# Side-chain changes in a minibinder against a bacteriocin ABC transporter ATP-binding protein

The binder covers a mixed surface on its target, a bacteriocin ABC transporter ATP-binding protein from Bacillota. Hydrophobic side chains from strands, loops and helices form the middle of the site, and charged and polar groups border it. The 66-residue minibinder meets this surface mainly through its third and fourth helices.

Target sequence: MLTLTHLHKKINQKIILENFNLTIKQGEMVALVGPSGSGKSTVLNILGLIDNFDSGDYTFLGHKNVNVNTRKSQRLIRDNISYLFQNFALIDSETVLQNLLLALKYSPLTKKEKRKTIAHALENVDLAQSESRKIFELSGGEQQRVAIARALIKPSKLLLADEPTGSLDVLNRDAILTLLREINAQGKTVVIVTHGLEVAKICSKIITLA

Starting binder sequence: MKKKKKLTPKEIKKLFKKGRNDPKTRSIVVNALMNNYSSLKDLEKLEDALGYEKFLILVAMYKESK

Predicted complex (target, then binder):
Amino acid sequence: MLTLTHLHKKINQKIILENFNLTIKQGEMVALVGPSGSGKSTVLNILGLIDNFDSGDYTFLGHKNVNVNTRKSQRLIRDNISYLFQNFALIDSETVLQNLLLALKYSPLTKKEKRKTIAHALENVDLAQSESRKIFELSGGEQQRVAIARALIKPSKLLLADEPTGSLDVLNRDAILTLLREINAQGKTVVIVTHGLEVAKICSKIITLA
Amino acid sequence: MKKKKKLTPKEIKKLFKKGRNDPKTRSIVVNALMNNYSSLKDLEKLEDALGYEKFLILVAMYKESK
Repeated sequence: MLTLTHLHKKINQKIILENFNLTIKQGEMVALVGPSGSGKSTVLNILGLIDNFDSGDYTFLGHKNVNVNTRKSQRLIRDNISYLFQNFALIDSETVLQNLLLALKYSPLTKKEKRKTIAHALENVDLAQSESRKIFELSGGEQQRVAIARALIKPSKLLLADEPTGSLDVLNRDAILTLLREINAQGKTVVIVTHGLEVAKICSKIITLA
Repeated sequence: MKKKKKLTPKEIKKLFKKGRNDPKTRSIVVNALMNNYSSLKDLEKLEDALGYEKFLILVAMYKESK
């Protein structure tokens, strides 16, 4: 799936990564663990082809050192990568339907096919018939379920999750983690950035950042 | 709240490329979102310019500032 070799990264004179190595195989569920400021989100954004690095090598799906902010990187992101965020990255004033339609904007599906795809994805996250609800009306657990449905309707091989349970209570955290394990069990590669060791324990591989 | 100069989707894309991790540039982008891109049609123009995943990162940045 991906390999980072001898990666170095500074931000504003601060060393974020120094000689960092990582290999992730297709179908793995990997936790990147460390305290705030340890470089977890920087690694995630490098993996997602959003941020550059200063030196070293990154191979993603056989593509070596793809420059960020290029047409090639944009196609690789579009076709292979989905994100989950701690704050859900949903448009609060819009409906569930409208948020999910943005994910399908470039899909060749008809309007009717898009609605069917969205309805199916919502059923898979226990939010059937929620299309007309506005995001601000939803609980945090419901919002993260919408974000997961959004990530599932876009074809991707890699799901990058940045503190996906960090704003949730224990019951909603456990439910979201179970859903992420089910997604991984279906063959999707999942990378979770977290500071919580209990989240890391459900992953098949744990990478600790200092 | 003072009205800010409307940044085009292309200008926001350039700022995203140049200084996503720079606090001053981040603040400029967040303020542009608050003032100029409040409708679904405006947000679709940002998605067109950035691509979906970078657009989501921009939305996450905005929500973190609140």

All structures and outcomes here are computed predictions, plausible but untested by experiment. Each mutant is built on, and compared with, the incumbent, meaning the best design so far. All changes are in the binder, and target residues are identified as such.

## 1. Leu50→Ile, Phe55→Tyr, Val59→Asp

This mutant is predicted to bind far worse than the starting design, and has no reliable modelled pose. In the incumbent, Leu50 only grazes target Gln74, Phe55 rests on target Ile91 and Leu102, and Val59 meets target Ala89. Bringing a hydroxyl and a charge onto this nonpolar patch is plausibly costly.

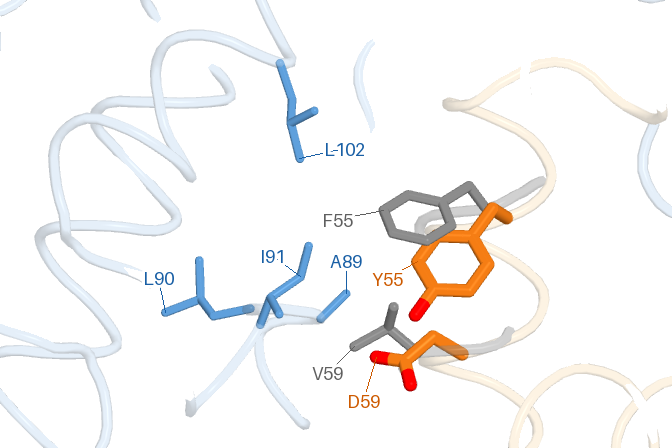
Val59→Asp and Phe55→Tyr near target Ala89, Leu90, Ile91 and Leu102, with old side chains gray, new ones orange and target residues blue. Each close-up shows one of several predicted models, with close polar atoms joined by dashes; a bond that most other predictions lack is treated as absent in the text.

## 2. Leu40→Ile, Leu43→Gln, Glu64→Leu

Predicted binding is weaker, and the binder cannot be placed with confidence. Leu40 originally lies against target Gln98 and Leu102, Leu43 covers target Ile91, and Glu64 hardly reaches target Asn87. A polar glutamine may be a poor cover for that isoleucine, though its effect is not isolated.

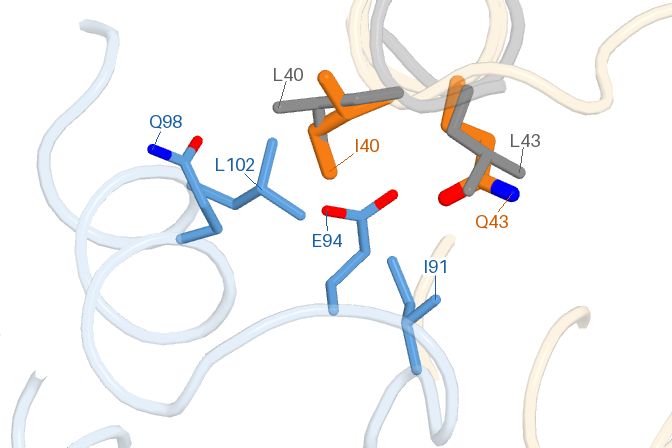
Leu40→Ile and Leu43→Gln beside target Ile91, Glu94, Gln98 and Leu102.

## 3. Glu47→Lys, Lys63→Arg, Glu64→Arg

These changes are predicted to destabilize the complex, leaving its geometry uncertain. The incumbent's Glu47 lies against target Leu102 and Lys105, so lysine there could bring like charges together. Arginine may also fit differently where Lys63 bonds to the backbone of target Asn87 and Leu90 and pairs with target Asp92.

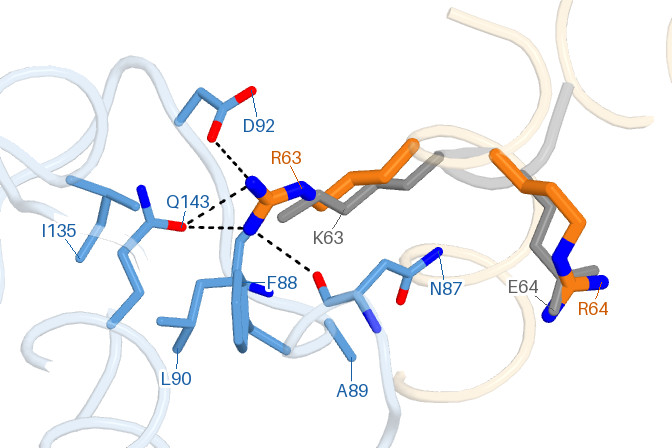
Lys63→Arg and Glu64→Arg by target Asn87, Leu90, Asp92 and Gln143.

## 4. Arg20→Val, Glu53→Asp, Ala60→Leu

Predicted binding is much weaker, with no dependable pose. Valine cannot keep the salt bridge from Arg20 to target Asp51, and aspartate may be too short for the one from Glu53 to target Lys154. Leucine could also crowd target Phe85, against which the small Ala60 sits.

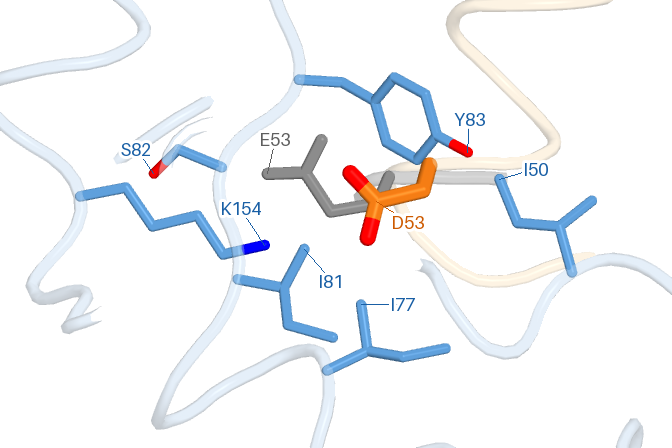
Glu53→Asp among target Ile77, Ser82, Tyr83 and Lys154.

## 5. Asp48→Ser, Leu56→Gln

The pair is predicted to bind worse, and its placement is unresolved. Asp48 normally forms a salt bridge with target Lys105 and a hydrogen bond with target Tyr106, while Leu56 nestles against target Phe85 and Arg150. The mutant gives up a charge at one site and a hydrophobic side chain at the other, and either could matter.

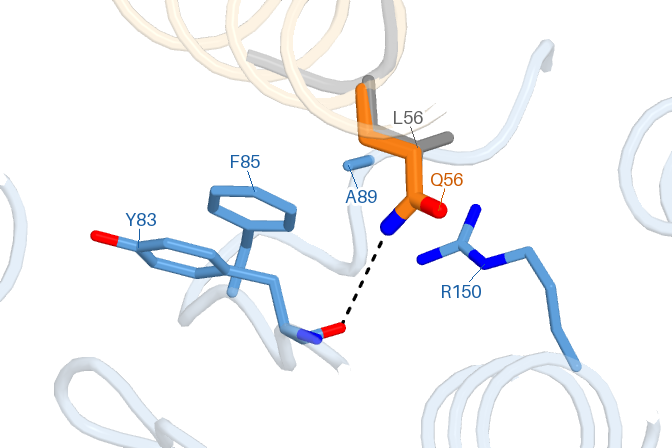
Leu56→Gln near target Tyr83, Phe85, Ala89 and Arg150.

## 6. Tyr52→His, Ile57→Met

Predicted binding is much stronger, and this mutant becomes the incumbent. His52 keeps tyrosine's contacts with target Ala103 and Arg150 but leaves target Leu102. Met57 meets the same target residues as isoleucine: Ile50, Tyr83 and Phe85.

Between them, binder Glu53 gains contact with target Ser82 and a hydrogen bond to the backbone of target Tyr83. A smaller ring and a flexible, unbranched chain may let helix 4 settle against the target strand, but neither change can take the credit alone.

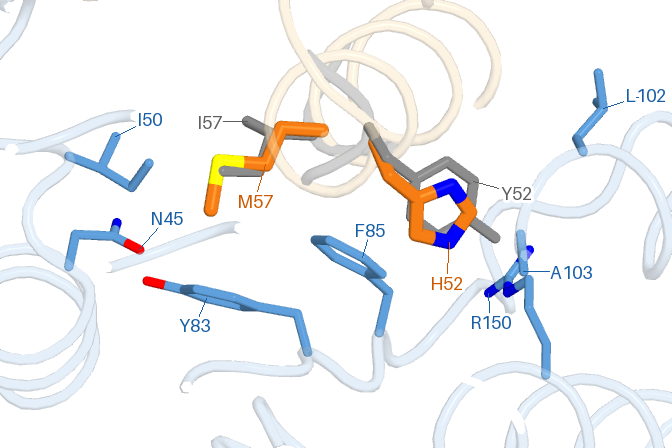
Tyr52→His and Ile57→Met against target Ile50, Tyr83, Phe85, Ala103 and Arg150.

## 7. Lys54→Asn, Lys63→Gln

The new incumbent is predicted to bind far better than this mutant, for which no convincing pose emerges. Lys54 lies along target Ile50 and hydrogen-bonds to target Asn69, while Lys63 ties the loop carrying target Asn87 and Asp92 to the binder. Shorter, neutral amides probably lack the reach, and glutamine cannot form the salt bridge.

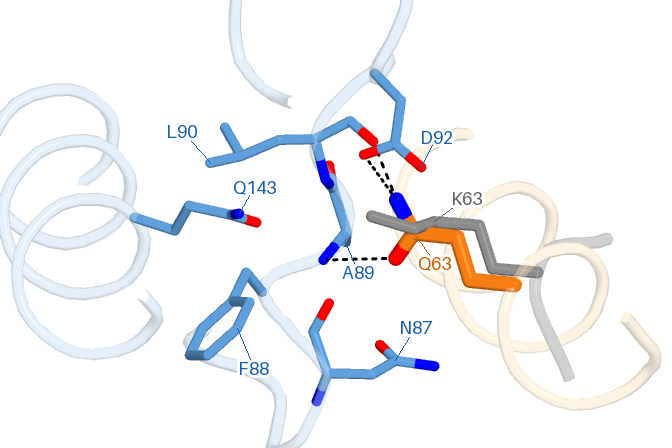
Lys63→Gln at the loop containing target Asn87, Leu90 and Asp92.

## 8. Glu44→Leu, Asp48→Asn, Phe55→Leu

Together these are predicted to destabilize the complex greatly. Leu44 still touches target Leu102 and adds a backbone hydrogen bond to target Lys105. Asn48 loses the salt bridge to that lysine, which binder Glu47 takes up instead. Leu55 has no lasting target contact, so the loss of phenylalanine's cover over target Ile91 and Leu102 is a likely contributor.

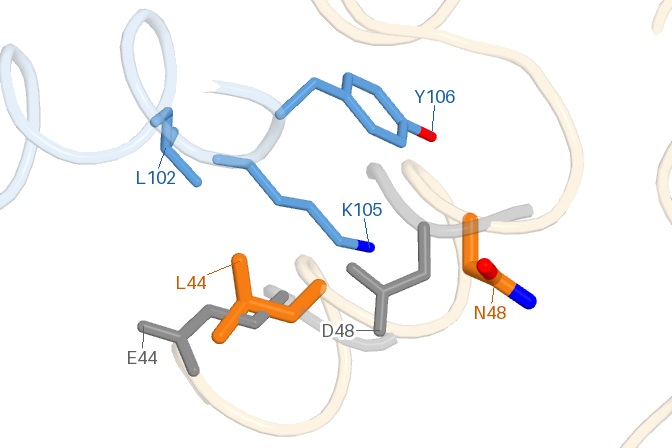
Glu44→Leu and Asp48→Asn beside target Leu102, Lys105 and Tyr106.

## 9. Glu47→Ile, Val59→Met, Lys63→Arg

The mutant is predicted to bind worse, although each new side chain gains contacts. Ile47 extends from target Leu102 to Lys105 and Tyr106, Met59 reaches target Ile91, and Arg63 keeps lysine's bonds while adding one to target Gln143. Binder Phe55, however, loses target Leu102. The bulkier residues at 59 and 63 may shift helix 4, but the contacts give no clear explanation.

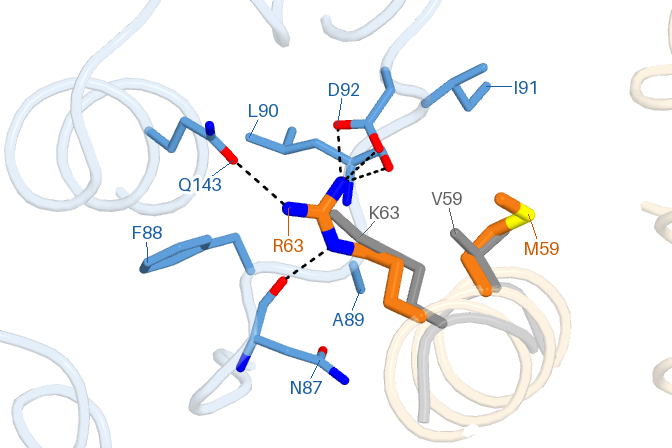
Lys63→Arg and Val59→Met near target Asn87, Ala89, Ile91, Asp92 and Gln143.

## 10. Leu40→Arg, Glu53→Met, Val59→Trp

Predicted binding is weaker. Arg40 forms a salt bridge with target Glu94, and Trp59 spreads from target Ala89 onto Leu90 and Ile91, while binder Phe55 loses its hold on Ile91. Met53 finds nonpolar neighbours but forfeits glutamate's bonds to target Lys154 and the Tyr83 backbone. The added contacts apparently fail to repay these losses.

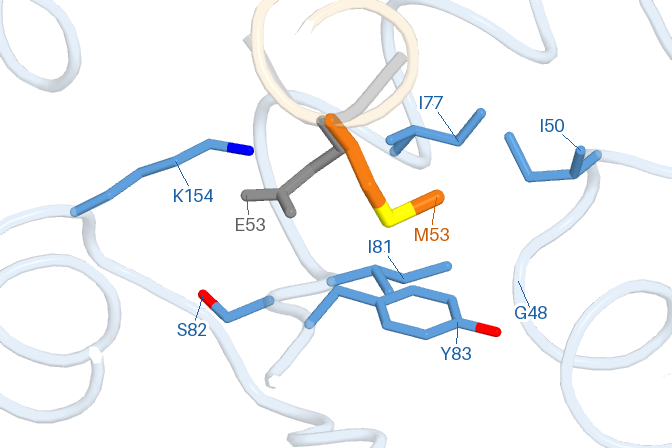
Glu53→Met among target Ile50, Ile77, Ile81, Tyr83 and Lys154.

## 11. Arg20→Val, Ala49→Ile, Phe55→Trp

This combination is predicted to bind much worse. Val20 still touches target Ile50 and Asp51, but the salt bridge is gone. Ile49 makes no stable contact where alanine brushed target Gln74. Trp55 keeps phenylalanine's partners, yet binder Leu40 and Leu43 lose target Gln98 and Ile91 respectively, perhaps because the larger ring displaces helix 3.

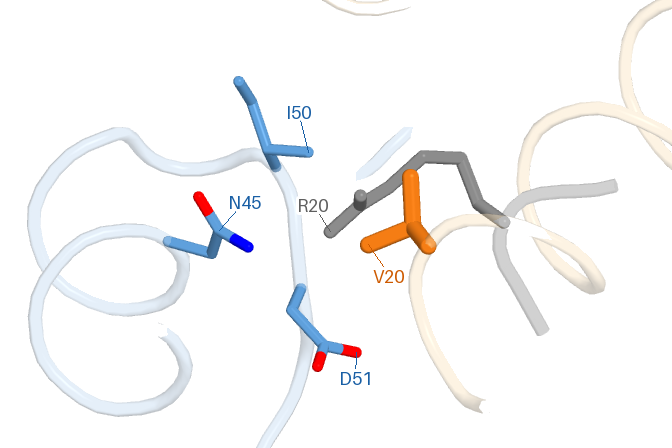
Arg20→Val beside target Asn45, Ile50 and Asp51.

## 12. Leu40→Val, Glu53→Asp, Val59→Glu

A large destabilization of the complex is predicted, and no trustworthy pose is found. Valine offers less surface to target Glu94 and Gln98, and aspartate shortens the side chain that links target Tyr83 and Lys154. As in mutant 1, position 59 presents an acid to target Ala89, where burying a charge is probably unfavourable.

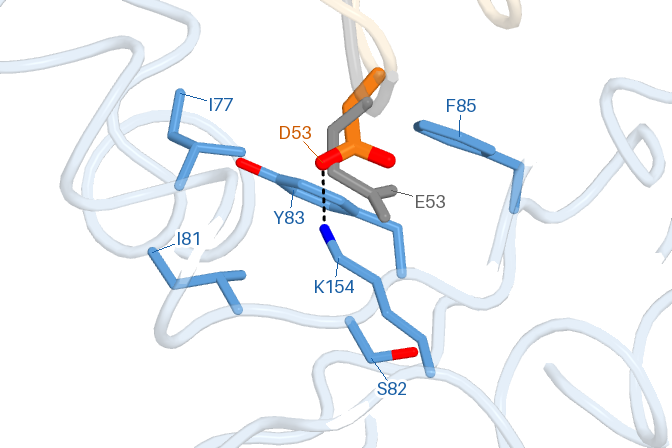
Glu53→Asp near target Ile77, Ser82, Tyr83 and Lys154.

## 13. Arg20→Pro, Glu47→Arg, Glu53→His

Predicted binding is far weaker. Arg47 touches target Leu102 just as glutamate does, but Pro20 cannot pair with target Asp51, and His53 loses the bonds to target Lys154 and Tyr83. Binder His52 and Met57 also part from target Arg150 and Tyr83 respectively, suggesting that helix 4 sits less snugly.

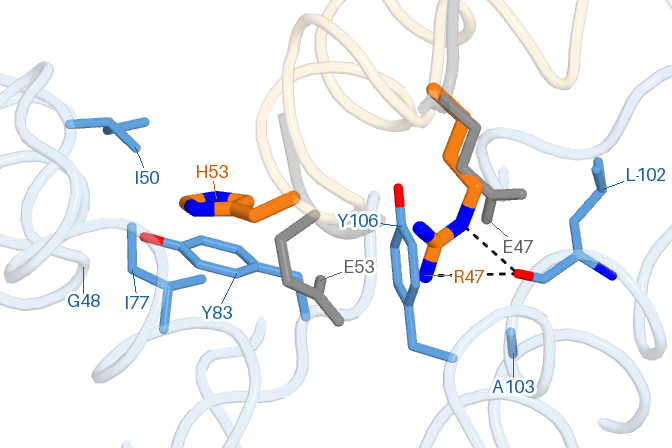
Glu53→His and Glu47→Arg with target Ile50, Ile77, Tyr83 and Leu102.

## 14. His52→Tyr, Leu56→Tyr

With both tyrosines, the binder is predicted to bind far worse. The restored Tyr52 keeps target Ala103 but trades Arg150 for Lys154, while Tyr56 retains leucine's partners, target Phe85 and Arg150. Binder Glu53 loses the contact with target Ser82 gained in mutant 6. Two large rings one helical turn apart may overfill this region.

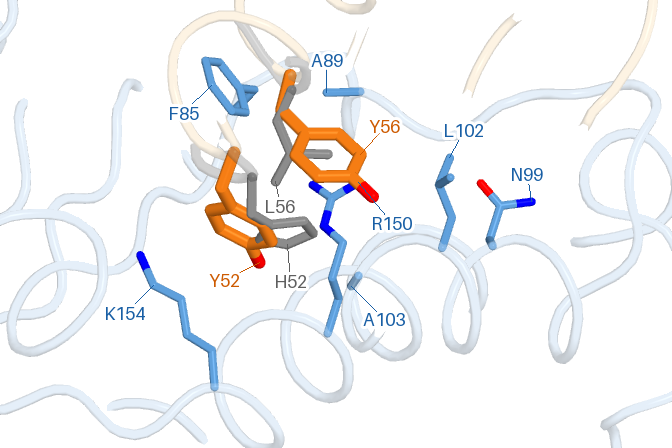
His52→Tyr and Leu56→Tyr around target Phe85, Ala103, Arg150 and Lys154.

## 15. Lys17→Glu, Glu47→Ile, Glu64→Asp

These changes are predicted to stabilize the complex, and all are carried forward. Glu17 stays against target Asn69. Ile47 covers target Leu102, Lys105 and Tyr106, where glutamate touched only the leucine, and Asp64 turns a glancing contact with target Asn87 into a hydrogen bond. Either gain could help. Ile47 also appears in mutant 9, so it does not guarantee an improvement.

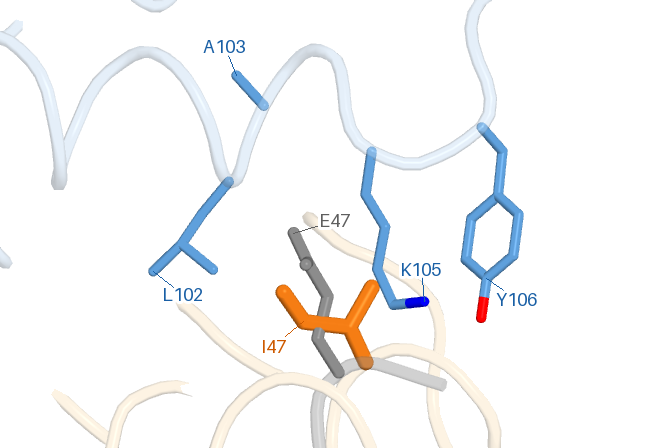
Glu47→Ile against target Leu102, Ala103, Lys105 and Tyr106.

## 16. Asp48→Tyr, Val59→Ile, Asp64→Tyr

Predicted binding is essentially unchanged, so the incumbent stays. Tyr48 rests on target Tyr106 in place of aspartate's polar bonds, Ile59 keeps target Ala89, and Tyr64 gives up the hydrogen bond to target Asn87. Binder Glu44 now pairs with target Lys105, which may compensate for the bridge lost at position 48.

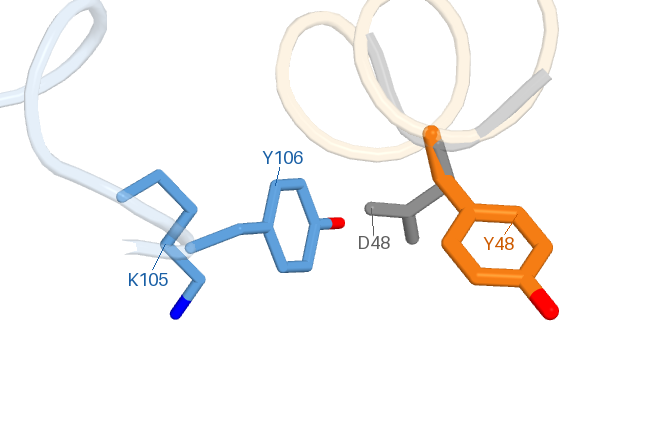
Asp48→Tyr beside target Lys105 and Tyr106.

## 17. Ser27→Ala, Leu40→Ile, Leu43→Tyr

This mutant is predicted to bind better and replaces the incumbent. Position 27 stays clear of the target. Ile40 adds target Leu102 to its contacts with Glu94 and Gln98, and Tyr43 extends from target Ile91 to Glu94 and Leu102. Binder Val59 gains target Leu90 and Ile91, although Glu44 leaves Leu102.

Fuller coverage of this hydrophobic patch is the likely benefit. Ile40 accompanies Gln43 in the weaker mutant 2, so its value may depend on its neighbour.

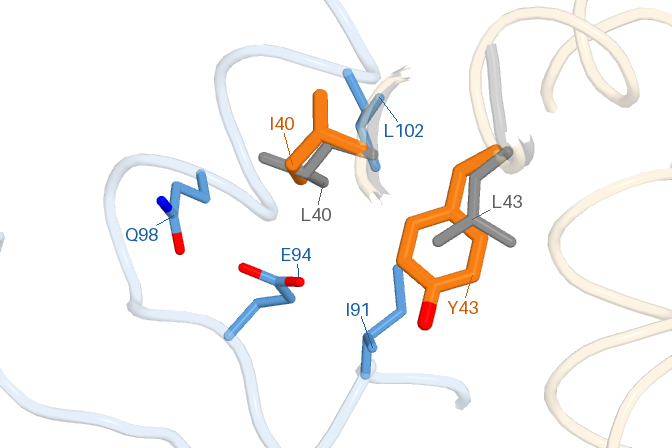
Leu40→Ile and Leu43→Tyr over target Ile91, Glu94, Gln98 and Leu102.

## 18. Leu46→Ile, His52→Gln, Ala60→Ser

Predicted binding is weaker, and the changes are not kept. Position 46 makes no persistent target contact with either side chain. Ser60 adds a hydrogen bond to target Asn87, but Gln52 loses target Arg150. Binder Tyr43, Phe55 and Val59 also lose target Glu94, Leu102 and Ile91 respectively, and this looser packing probably outweighs the new bond.

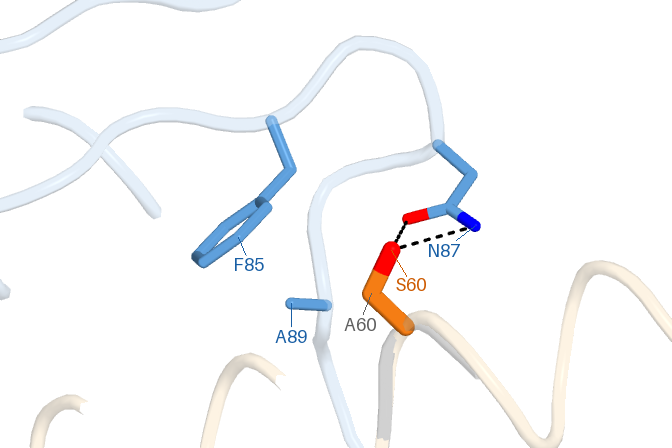
Ala60→Ser near target Phe85, Asn87 and Ala89.

## The best design

Mutant 17 is the best overall. It is predicted to bind far better than the starting design, with a confidently modelled interface. It carries Tyr52→His and Ile57→Met from mutant 6, Lys17→Glu, Glu47→Ile and Glu64→Asp from mutant 15, and its own Ser27→Ala, Leu40→Ile and Leu43→Tyr.

Final binder sequence: MKKKKKLTPKEIKKLFEKGRNDPKTRAIVVNALMNNYSSIKDYEKLIDALGHEKFLMLVAMYKDSK

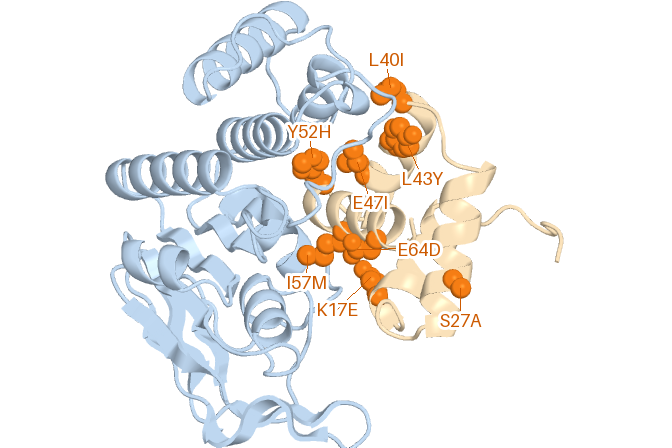
The whole final complex, with the target pale blue, the binder pale orange and side chains that differ from the start as orange spheres.

## What this target wants from a binder

Because the changes come in groups, preferences at single positions are inferences. The predictions favor a closely fitted hydrophobic centre. Binder Ile40, Tyr43, Ile47 and Phe55 surround target Leu102, with Tyr43, Phe55 and a valine at 59 covering target Ile91. Isoleucine at 59 appears tolerable. Binder Leu56, Met57 and a small Ala60 cover target Phe85, and a compact His52 meets target Ala103 and Arg150.

Around that centre, the predictions favor long charged side chains on the binder: Arg20 for target Asp51, Glu53 for target Lys154 and the Tyr83 backbone, and Lys63 for target Asp92 and the nearby backbone. Every mutant that replaces one of these, or Phe55, is predicted to bind worse. Binder positions 48 and 64 seem more forgiving, at least when another acid can pair with target Lys105.

The predictions disfavor acids or much larger side chains at binder position 59, glutamine at 43 or 56, and paired tyrosines at 52 and 56. They also argue against gaining contacts at one position at the expense of the packing or polar bonds already in place.